# Minibinder design against a CBS domain-containing protein

A histidine in a loop of the target, with three separate binder residues resting against it, is the most distinctive residue of this site. The target is a CBS domain-containing protein from a Nitrospirota bacterium, and the binder is a 65-residue minibinder.

Target sequence: MSMNKKTVRDFRPYEPPLVVGEDADIITLVGEFIRNPTLHHLCVIDKDRRLLGLINRKRLFKSLFLHHLSPDTRLSKIIGLLTAERSSDLMVTHLITCTEDDSIHDVIREMIEHKIREVPVLDGQERVLGFITIPMIMREWLEENRC

Starting binder: RLRYYQTPRGQEVLKRRAKKQLKALRENGISVEQHAKDVEEMEDEDGFKSKADEQYVVKVVKELQ

Computed backbone of the complex, before any changes:
Amino acid sequence: MSMNKKTVRDFRPYEPPLVVGEDADIITLVGEFIRNPTLHHLCVIDKDRRLLGLINRKRLFKSLFLHHLSPDTRLSKIIGLLTAERSSDLMVTHLITCTEDDSIHDVIREMIEHKIREVPVLDGQERVLGFITIPMIMREWLEENRC
Amino acid sequence: RLRYYQTPRGQEVLKRRAKKQLKALRENGISVEQHAKDVEEMEDEDGFKSKADEQYVVKVVKELQ
Repeated sequence: MSMNKKTVRDFRPYEPPLVVGEDADIITLVGEFIRNPTLHHLCVIDKDRRLLGLINRKRLFKSLFLHHLSPDTRLSKIIGLLTAERSSDLMVTHLITCTEDDSIHDVIREMIEHKIREVPVLDGQERVLGFITIPMIMREWLEENRC
Repeated sequence: RLRYYQTPRGQEVLKRRAKKQLKALRENGISVEQHAKDVEEMEDEDGFKSKADEQYVVKVVKELQ
């Protein structure tokens, strides 16, 4: 089947998600990224495992090394990073996500248009099943085109 | 997905973040106006809307000052 006719479900198994609760401290976030260097995002979940937001690896890295930012960086611009003490302080809640029934064509378009490297896959209760990633999509492209 | 910040839990999180940010702004002699201007100029990374979340926090910072 052509990739353009596939849905997200056809890309199972998904990349397993990194998950933390709303009150995880910075050290916990760092540990999660070290244990799984493949993903660029952590999922922040509530007690029912519903997705609340994502933490970007680059944003966490920046928050650890604020004194290494360009001398032109005003302190006023980094107050949010400077004051972040837990997962809910760093998460972004404005998310692009998908479900298993979404067209992979639509997911690819969203990723290109919004410069997203990976997209959370949610079930009907907004719980995270995993991620669709650029390598997963590129592997499928390669299998269709290797000859 | 701004709906999280409209829930009671989301409002609690915003208020906590805003209090910490207001304290840091005051300790460093930075006006809330200057901070709000800098947030308006933020760029999102990897397509995720961190600017929008920070704008919600700034709104509460303004209410608390």

That histidine is the target's H94, and the site extends to a helical stretch around S76 and an acidic patch around D89. Every structure and binding outcome here comes from computation, not measurement. Each mutant is made from the running best and compared with it.

## 1. K to R at position 51

Substituting K to R at position 51 leaves predicted binding essentially unchanged. Neither side chain makes lasting contact with the target from this spot in helix 3, and the charge is conserved. The starting design remains the running best.

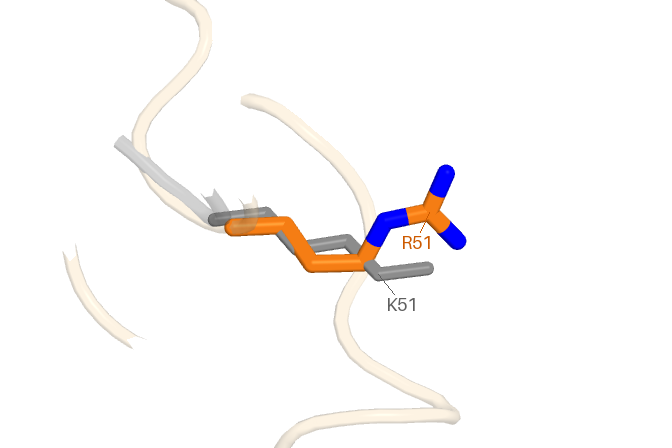
K to R at position 51, with no target residue near enough to draw; close-ups show the old side chain in gray, the new in orange and target residues in blue. Here and below, any dashes link polar atoms that lie close in one sampled model; the discussion ignores those that don't recur across predictions.

## 2. H to Q at position 35

With H to Q at position 35, predicted binding is weaker. The binder's H35, in helix 2, hydrogen bonds with the target's S76 and lies against I79. Glutamine keeps the I79 contact but loses the bonding to S76, which may depend on the ring's shape. H35 stays.

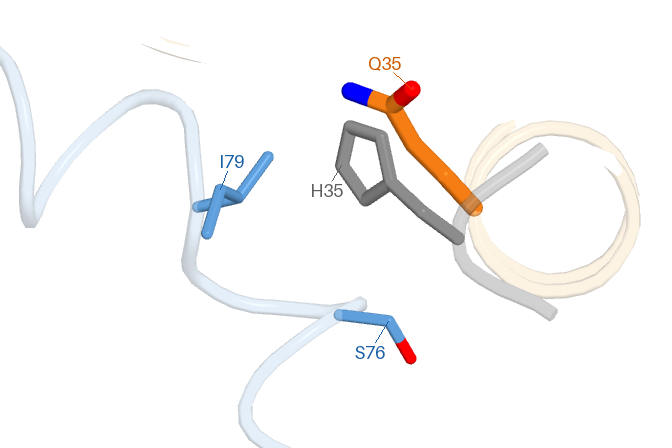
H to Q at position 35, with the target's S76 and I79.

## 3. A to L at position 52

A to L at position 52 brings a predicted gain. Both residues touch the target's H94 from helix 3, but leucine offers more nonpolar surface and plausibly covers the ring better. Although the binder's F48 loses contact with the target's L95, this mutant becomes the running best.

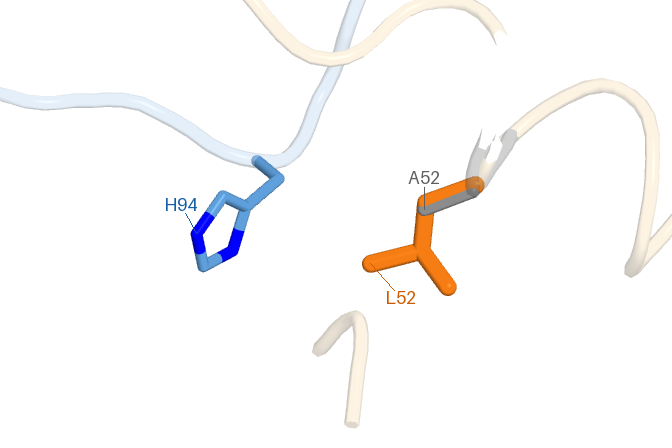
A to L at position 52, with the target's H94.

## 4. R to K at position 9

Predicted affinity is lower with R to K at position 9. From helix 1, arginine forms salt bridges with the target's E22 and D23. Lysine carries the same charge but forms neither, settling against the target's L52 instead. These contacts alone need not explain the loss. R9 is retained.

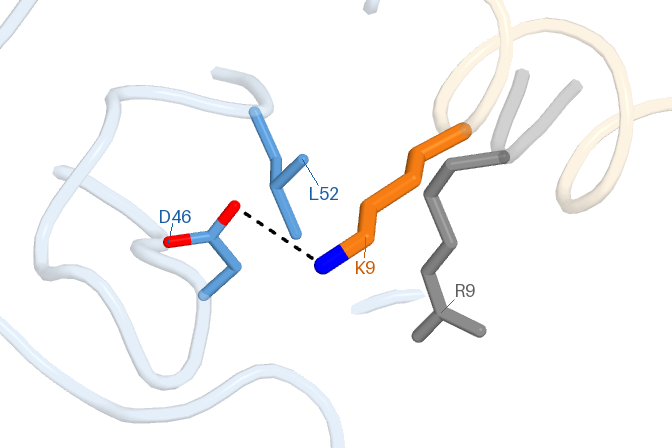
R to K at position 9, with the old binder overlaid on the new pose and the target's D46 and L52 drawn.

## 5. D to H at position 38

D to H at position 38 gives a predicted loss. This helix 2 aspartate forms a salt bridge with the target's R74, hydrogen bonds to S76 and touches K77. Histidine reaches the same residues, with a hydrogen bond replacing the salt bridge. Its bulkier ring may fit poorly here, and the substitution is dropped.

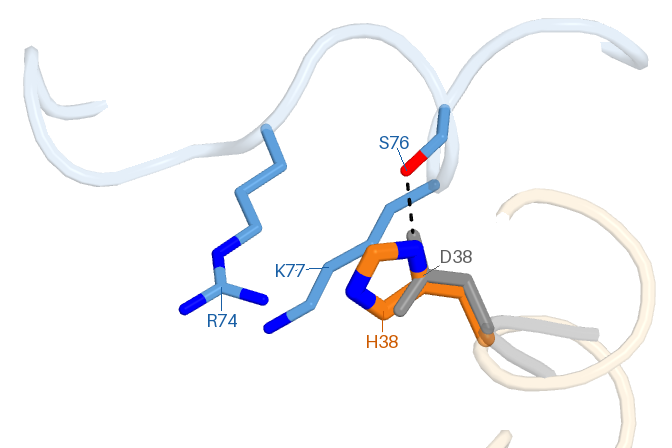
D to H at position 38, with the target's R74, S76 and K77.

## 6. K to A at position 23 and K to G at position 49

Together, K to A at position 23 and K to G at position 49 improve predicted binding. Position 23, in helix 1, has no persistent target contact either way. Loop residue 49 trades its contact against the target's H94 for a hydrogen bond between their backbones, perhaps helped by glycine's flexibility.

Meanwhile, the binder's L2 gains the target's C98, D102 and V107, while the binder's Y4 leaves the target's E22, L52 and M91. Neither substitution can be credited alone, and both enter the running best.

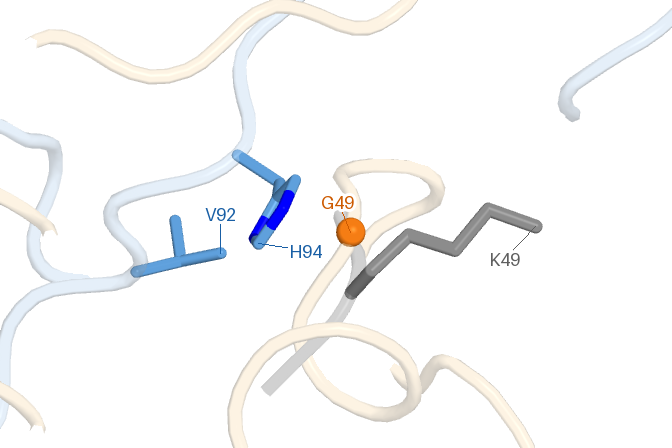
K to G at position 49, with the target's V92 and H94.

## 7. R to E at position 17

For R to E at position 17, predicted binding is far weaker. The helix 1 arginine rests against the target's D89 and hydrogen bonds to the backbone of S88, D89 and M91. Glutamate touches M91 and T93 but cannot donate those bonds, and it brings negative charge near D89. Both effects probably contribute, and R17 is kept.

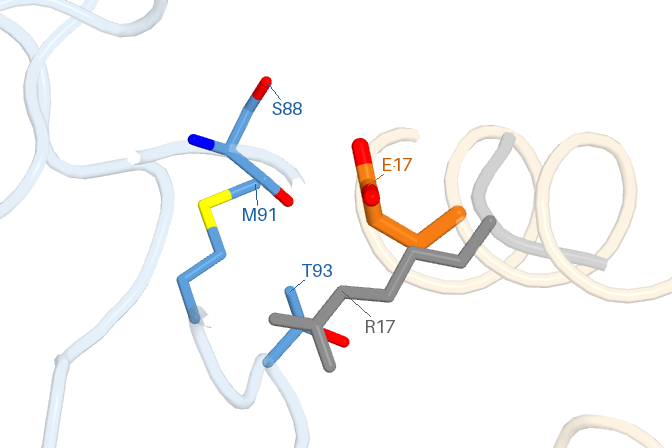
R to E at position 17, with the old binder overlaid on the new pose and the target's S88, M91 and T93 drawn.

## 8. R to G at position 1

Predicted affinity is higher with R to G at position 1. The terminal arginine has a salt bridge with the target's E126 and a backbone hydrogen bond with T97, whereas glycine only grazes T93 and H94.

The pose shifts, however. The binder's Y4 regains its hydrogen bond to the target's E22 and its contacts with the target's L52 and M91, while the binder's L2 leaves C98, D102 and V107. This rearrangement may outweigh the lost bonds. The mutant is the new running best.

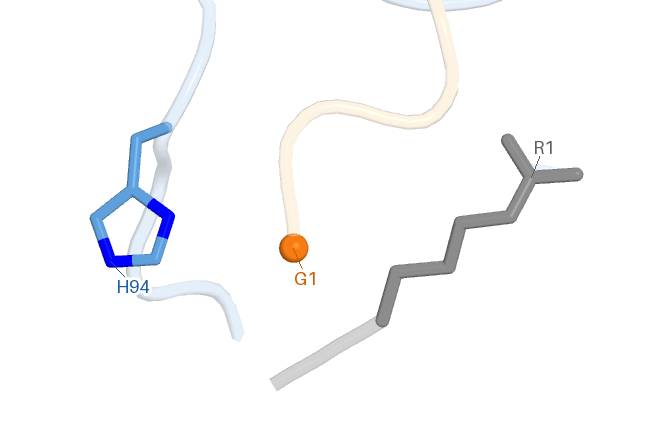
R to G at position 1, with the old binder overlaid on the new pose and the target's H94 drawn.

## 9. R to E at position 9

R to E at position 9 makes no clear difference to predicted binding. Glutamate gives up the salt bridges to the target's E22 and D23 and finds no stable partner. Those bridges therefore seem dispensable, leaving the predicted loss with lysine, in an earlier background, unexplained. The running best keeps R9.

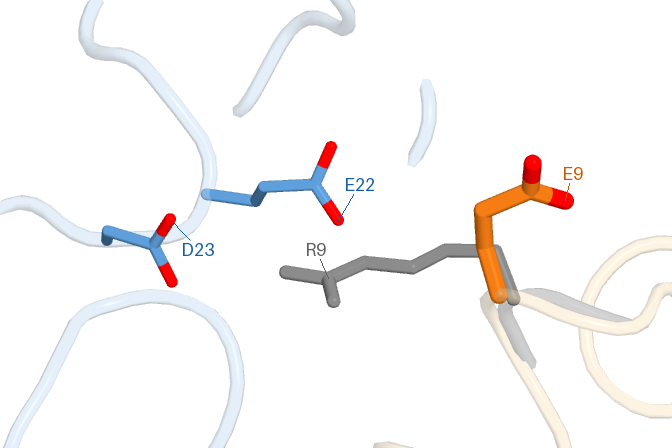
R to E at position 9, with the target's E22 and D23.

## 10. Y to T at position 5

Y to T at position 5 reduces predicted binding. The tyrosine, in the N-terminal loop, lies against the target's T93, while the much smaller threonine only brushes T93 and H94. The binder's D46 and G47 also lose their links to the target's K115 and H114. The ring may help seat the binder, and Y5 stays.

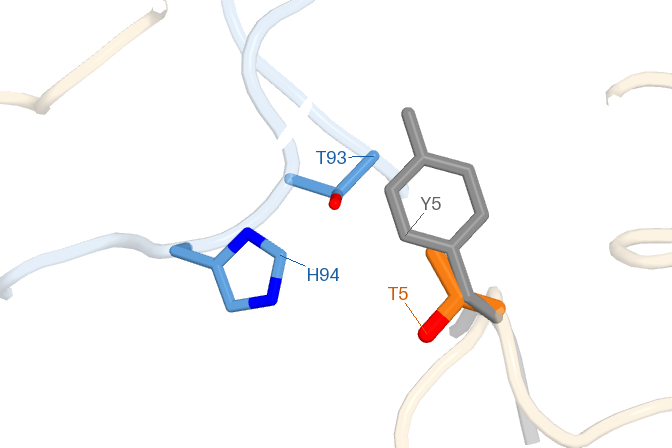
Y to T at position 5, with the target's T93 and H94.

## 11. F to N at position 48

With F to N at position 48, predicted affinity stays about level. This loop phenylalanine nestles among the target's H41, L54, L95, I96 and I116. Asparagine exchanges that largely hydrophobic contact for a hydrogen bond to the I96 backbone, which may compensate. F48 is retained.

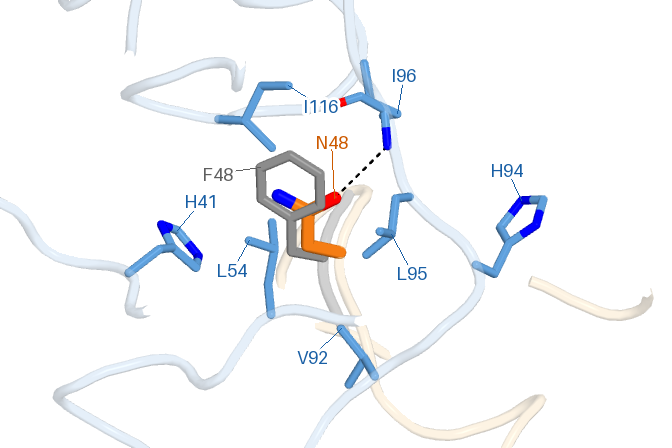
F to N at position 48, with the target's H41, L54, V92, H94, L95, I96 and I116.

## 12. H to P at position 35

A large predicted loss follows H to P at position 35. Proline loses histidine's contacts with the target's S76 and I79, and it lacks the backbone NH that helps hold a helix together. The pose shifts, parting the binder's N28, I30 and D38 from the target's L75, S76 and K77, respectively. Distortion of helix 2 is a plausible cause, and the running best stands.

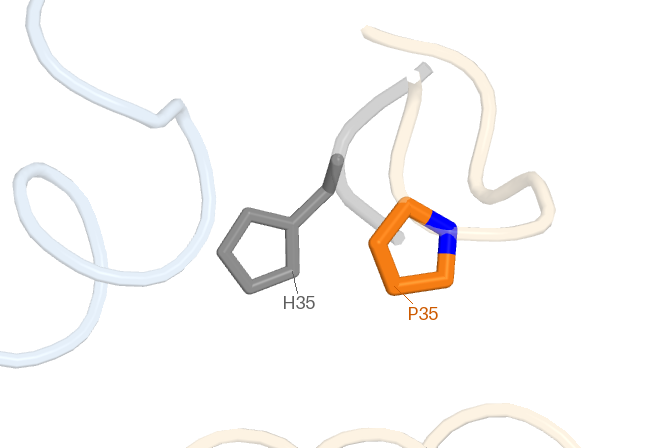
H to P at position 35, with the old binder overlaid on the new pose and no target residue near enough to draw.

## 13. H to L at position 35 and D to H at position 38

Combining H to L at position 35 with D to H at position 38 makes predicted binding much weaker. The original pair shares the target's S76, and leucine's side chain cannot hydrogen bond. The mutant's placement is too uncertain to describe new contacts. H38 alone gave a predicted loss earlier, but leucine's share cannot be separated. Neither is kept.

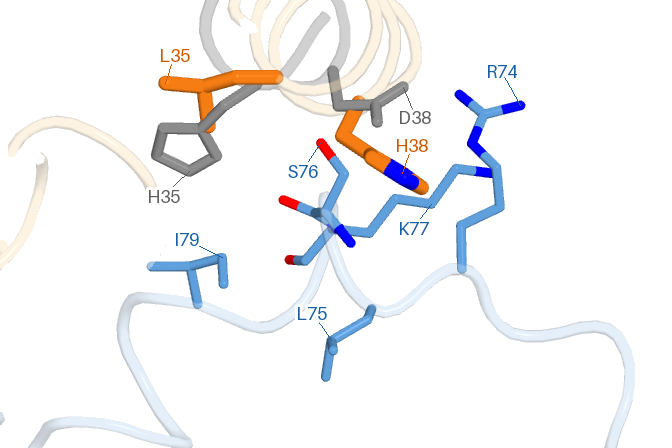
H to L at position 35 and D to H at position 38, overlaid on the earlier pose with the target's R74, L75, S76, K77 and I79.

## 14. R to N at position 9

Predicted binding is about the same with R to N at position 9. The short, neutral asparagine only skims the target's E22 and forms no salt bridges. Like glutamate, it suggests that this position does not need a positive charge. The running best is unaltered.

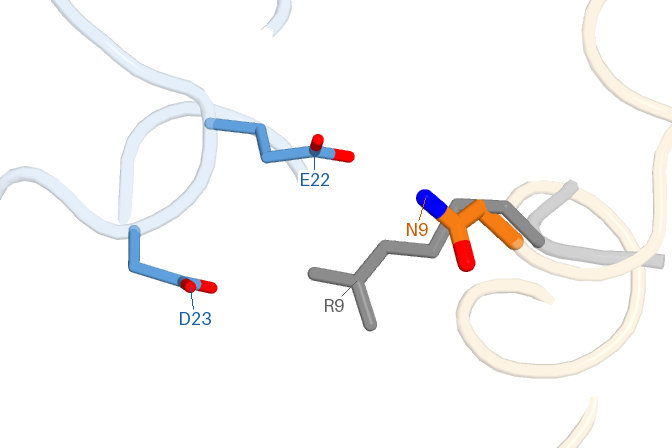
R to N at position 9, with the target's E22 and D23.

## 15. G to Y at position 1 and K to R at position 20

G to Y at position 1, paired with K to R at position 20, yields no clear predicted gain or loss. Tyrosine, like glycine, hardly reaches the target's T93 and H94. In helix 1, R20 keeps the salt bridge to the target's E85 but trades the one to D89 for a hydrogen bond to the T83 backbone, possibly an even exchange. Neither substitution is carried forward.

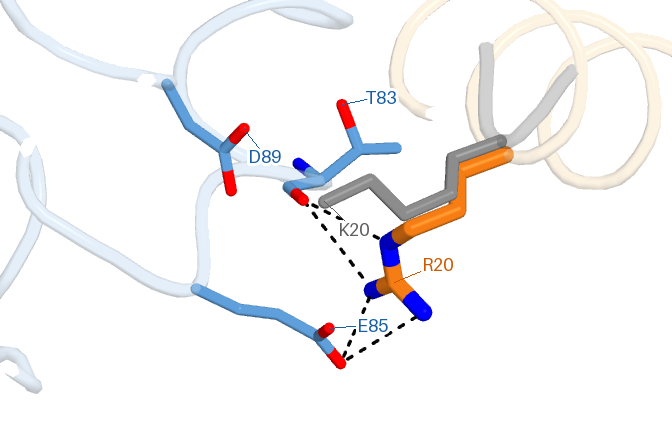
K to R at position 20, with the target's T83, E85 and D89.

## 16. E to N at position 54

E to N at position 54 lowers predicted affinity. The helix 3 glutamate forms a salt bridge with the target's R59, which the shorter, uncharged asparagine scarcely reaches. The binder's D46 and G47 also separate from the target's K115 and H114. Charge and reach probably both matter, and E54 stays.

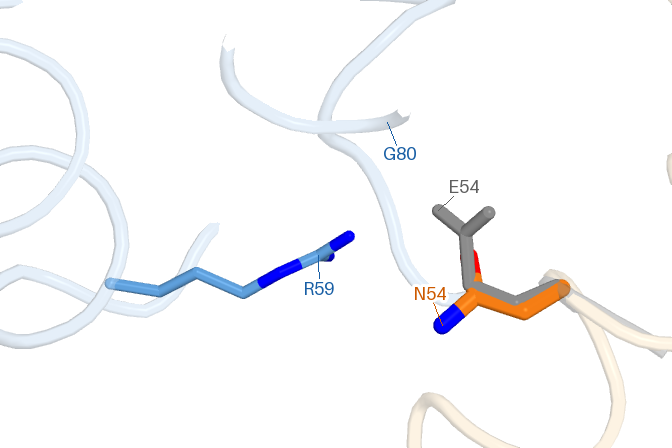
E to N at position 54, with the target's R59 and G80.

## 17. D to A at position 38

After D to A at position 38, predicted binding is effectively unchanged. Alanine still touches the target's S76 and K77, but loses the salt bridge to R74 and the hydrogen bond to S76. This suggests that histidine's predicted loss owes more to bulk than to missing charge. D38 is kept.

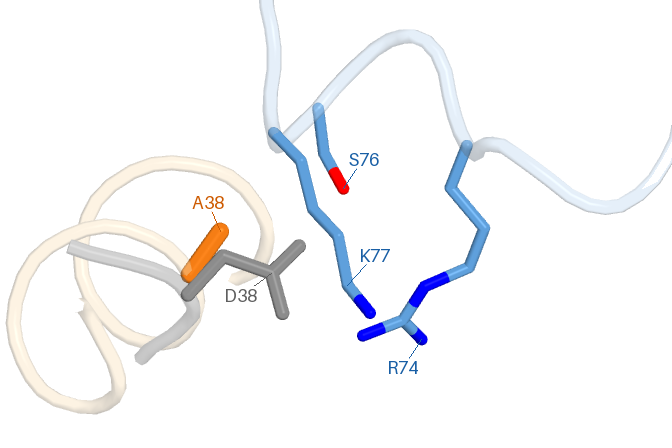
D to A at position 38, with the target's R74, S76 and K77.

## What the target wants from a binder

The best design overall is mutant 8, carrying G1, A23, G49 and L52. Its interface is modelled with confidence, and its predicted binding is far stronger than that of the starting design.

Final binder: GLRYYQTPRGQEVLKRRAKKQLAALRENGISVEQHAKDVEEMEDEDGFGSKLDEQYVVKVVKELQ

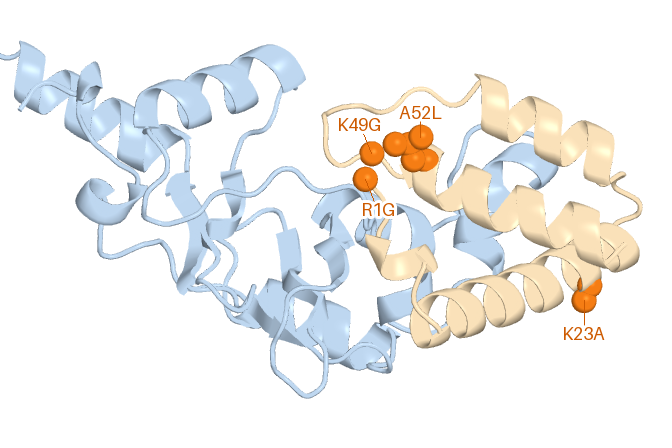
The final complex, with the target in pale blue, the binder in pale orange and side chains that differ from the start as orange spheres.

The predictions favor arginine at binder position 17, donating to the target's backbone at D89, and histidine at 35, bonding with the target's S76. They also favor a large ring at 5 against the target's T93, leucine at 52 against H94, and an acidic side chain at 54 that reaches R59. Glycine is preferred to arginine at 1, while A23 and G49 are supported only as a pair.

Some prominent contacts appear negotiable: position 9 tolerates glutamate or asparagine, 38 tolerates alanine, and 48 tolerates asparagine. The predictions argue most strongly against glutamate at 17, proline at 35 and the L35 and H38 pair. They also disfavor glutamine at 35, histidine at 38, lysine at 9, threonine at 5 and asparagine at 54.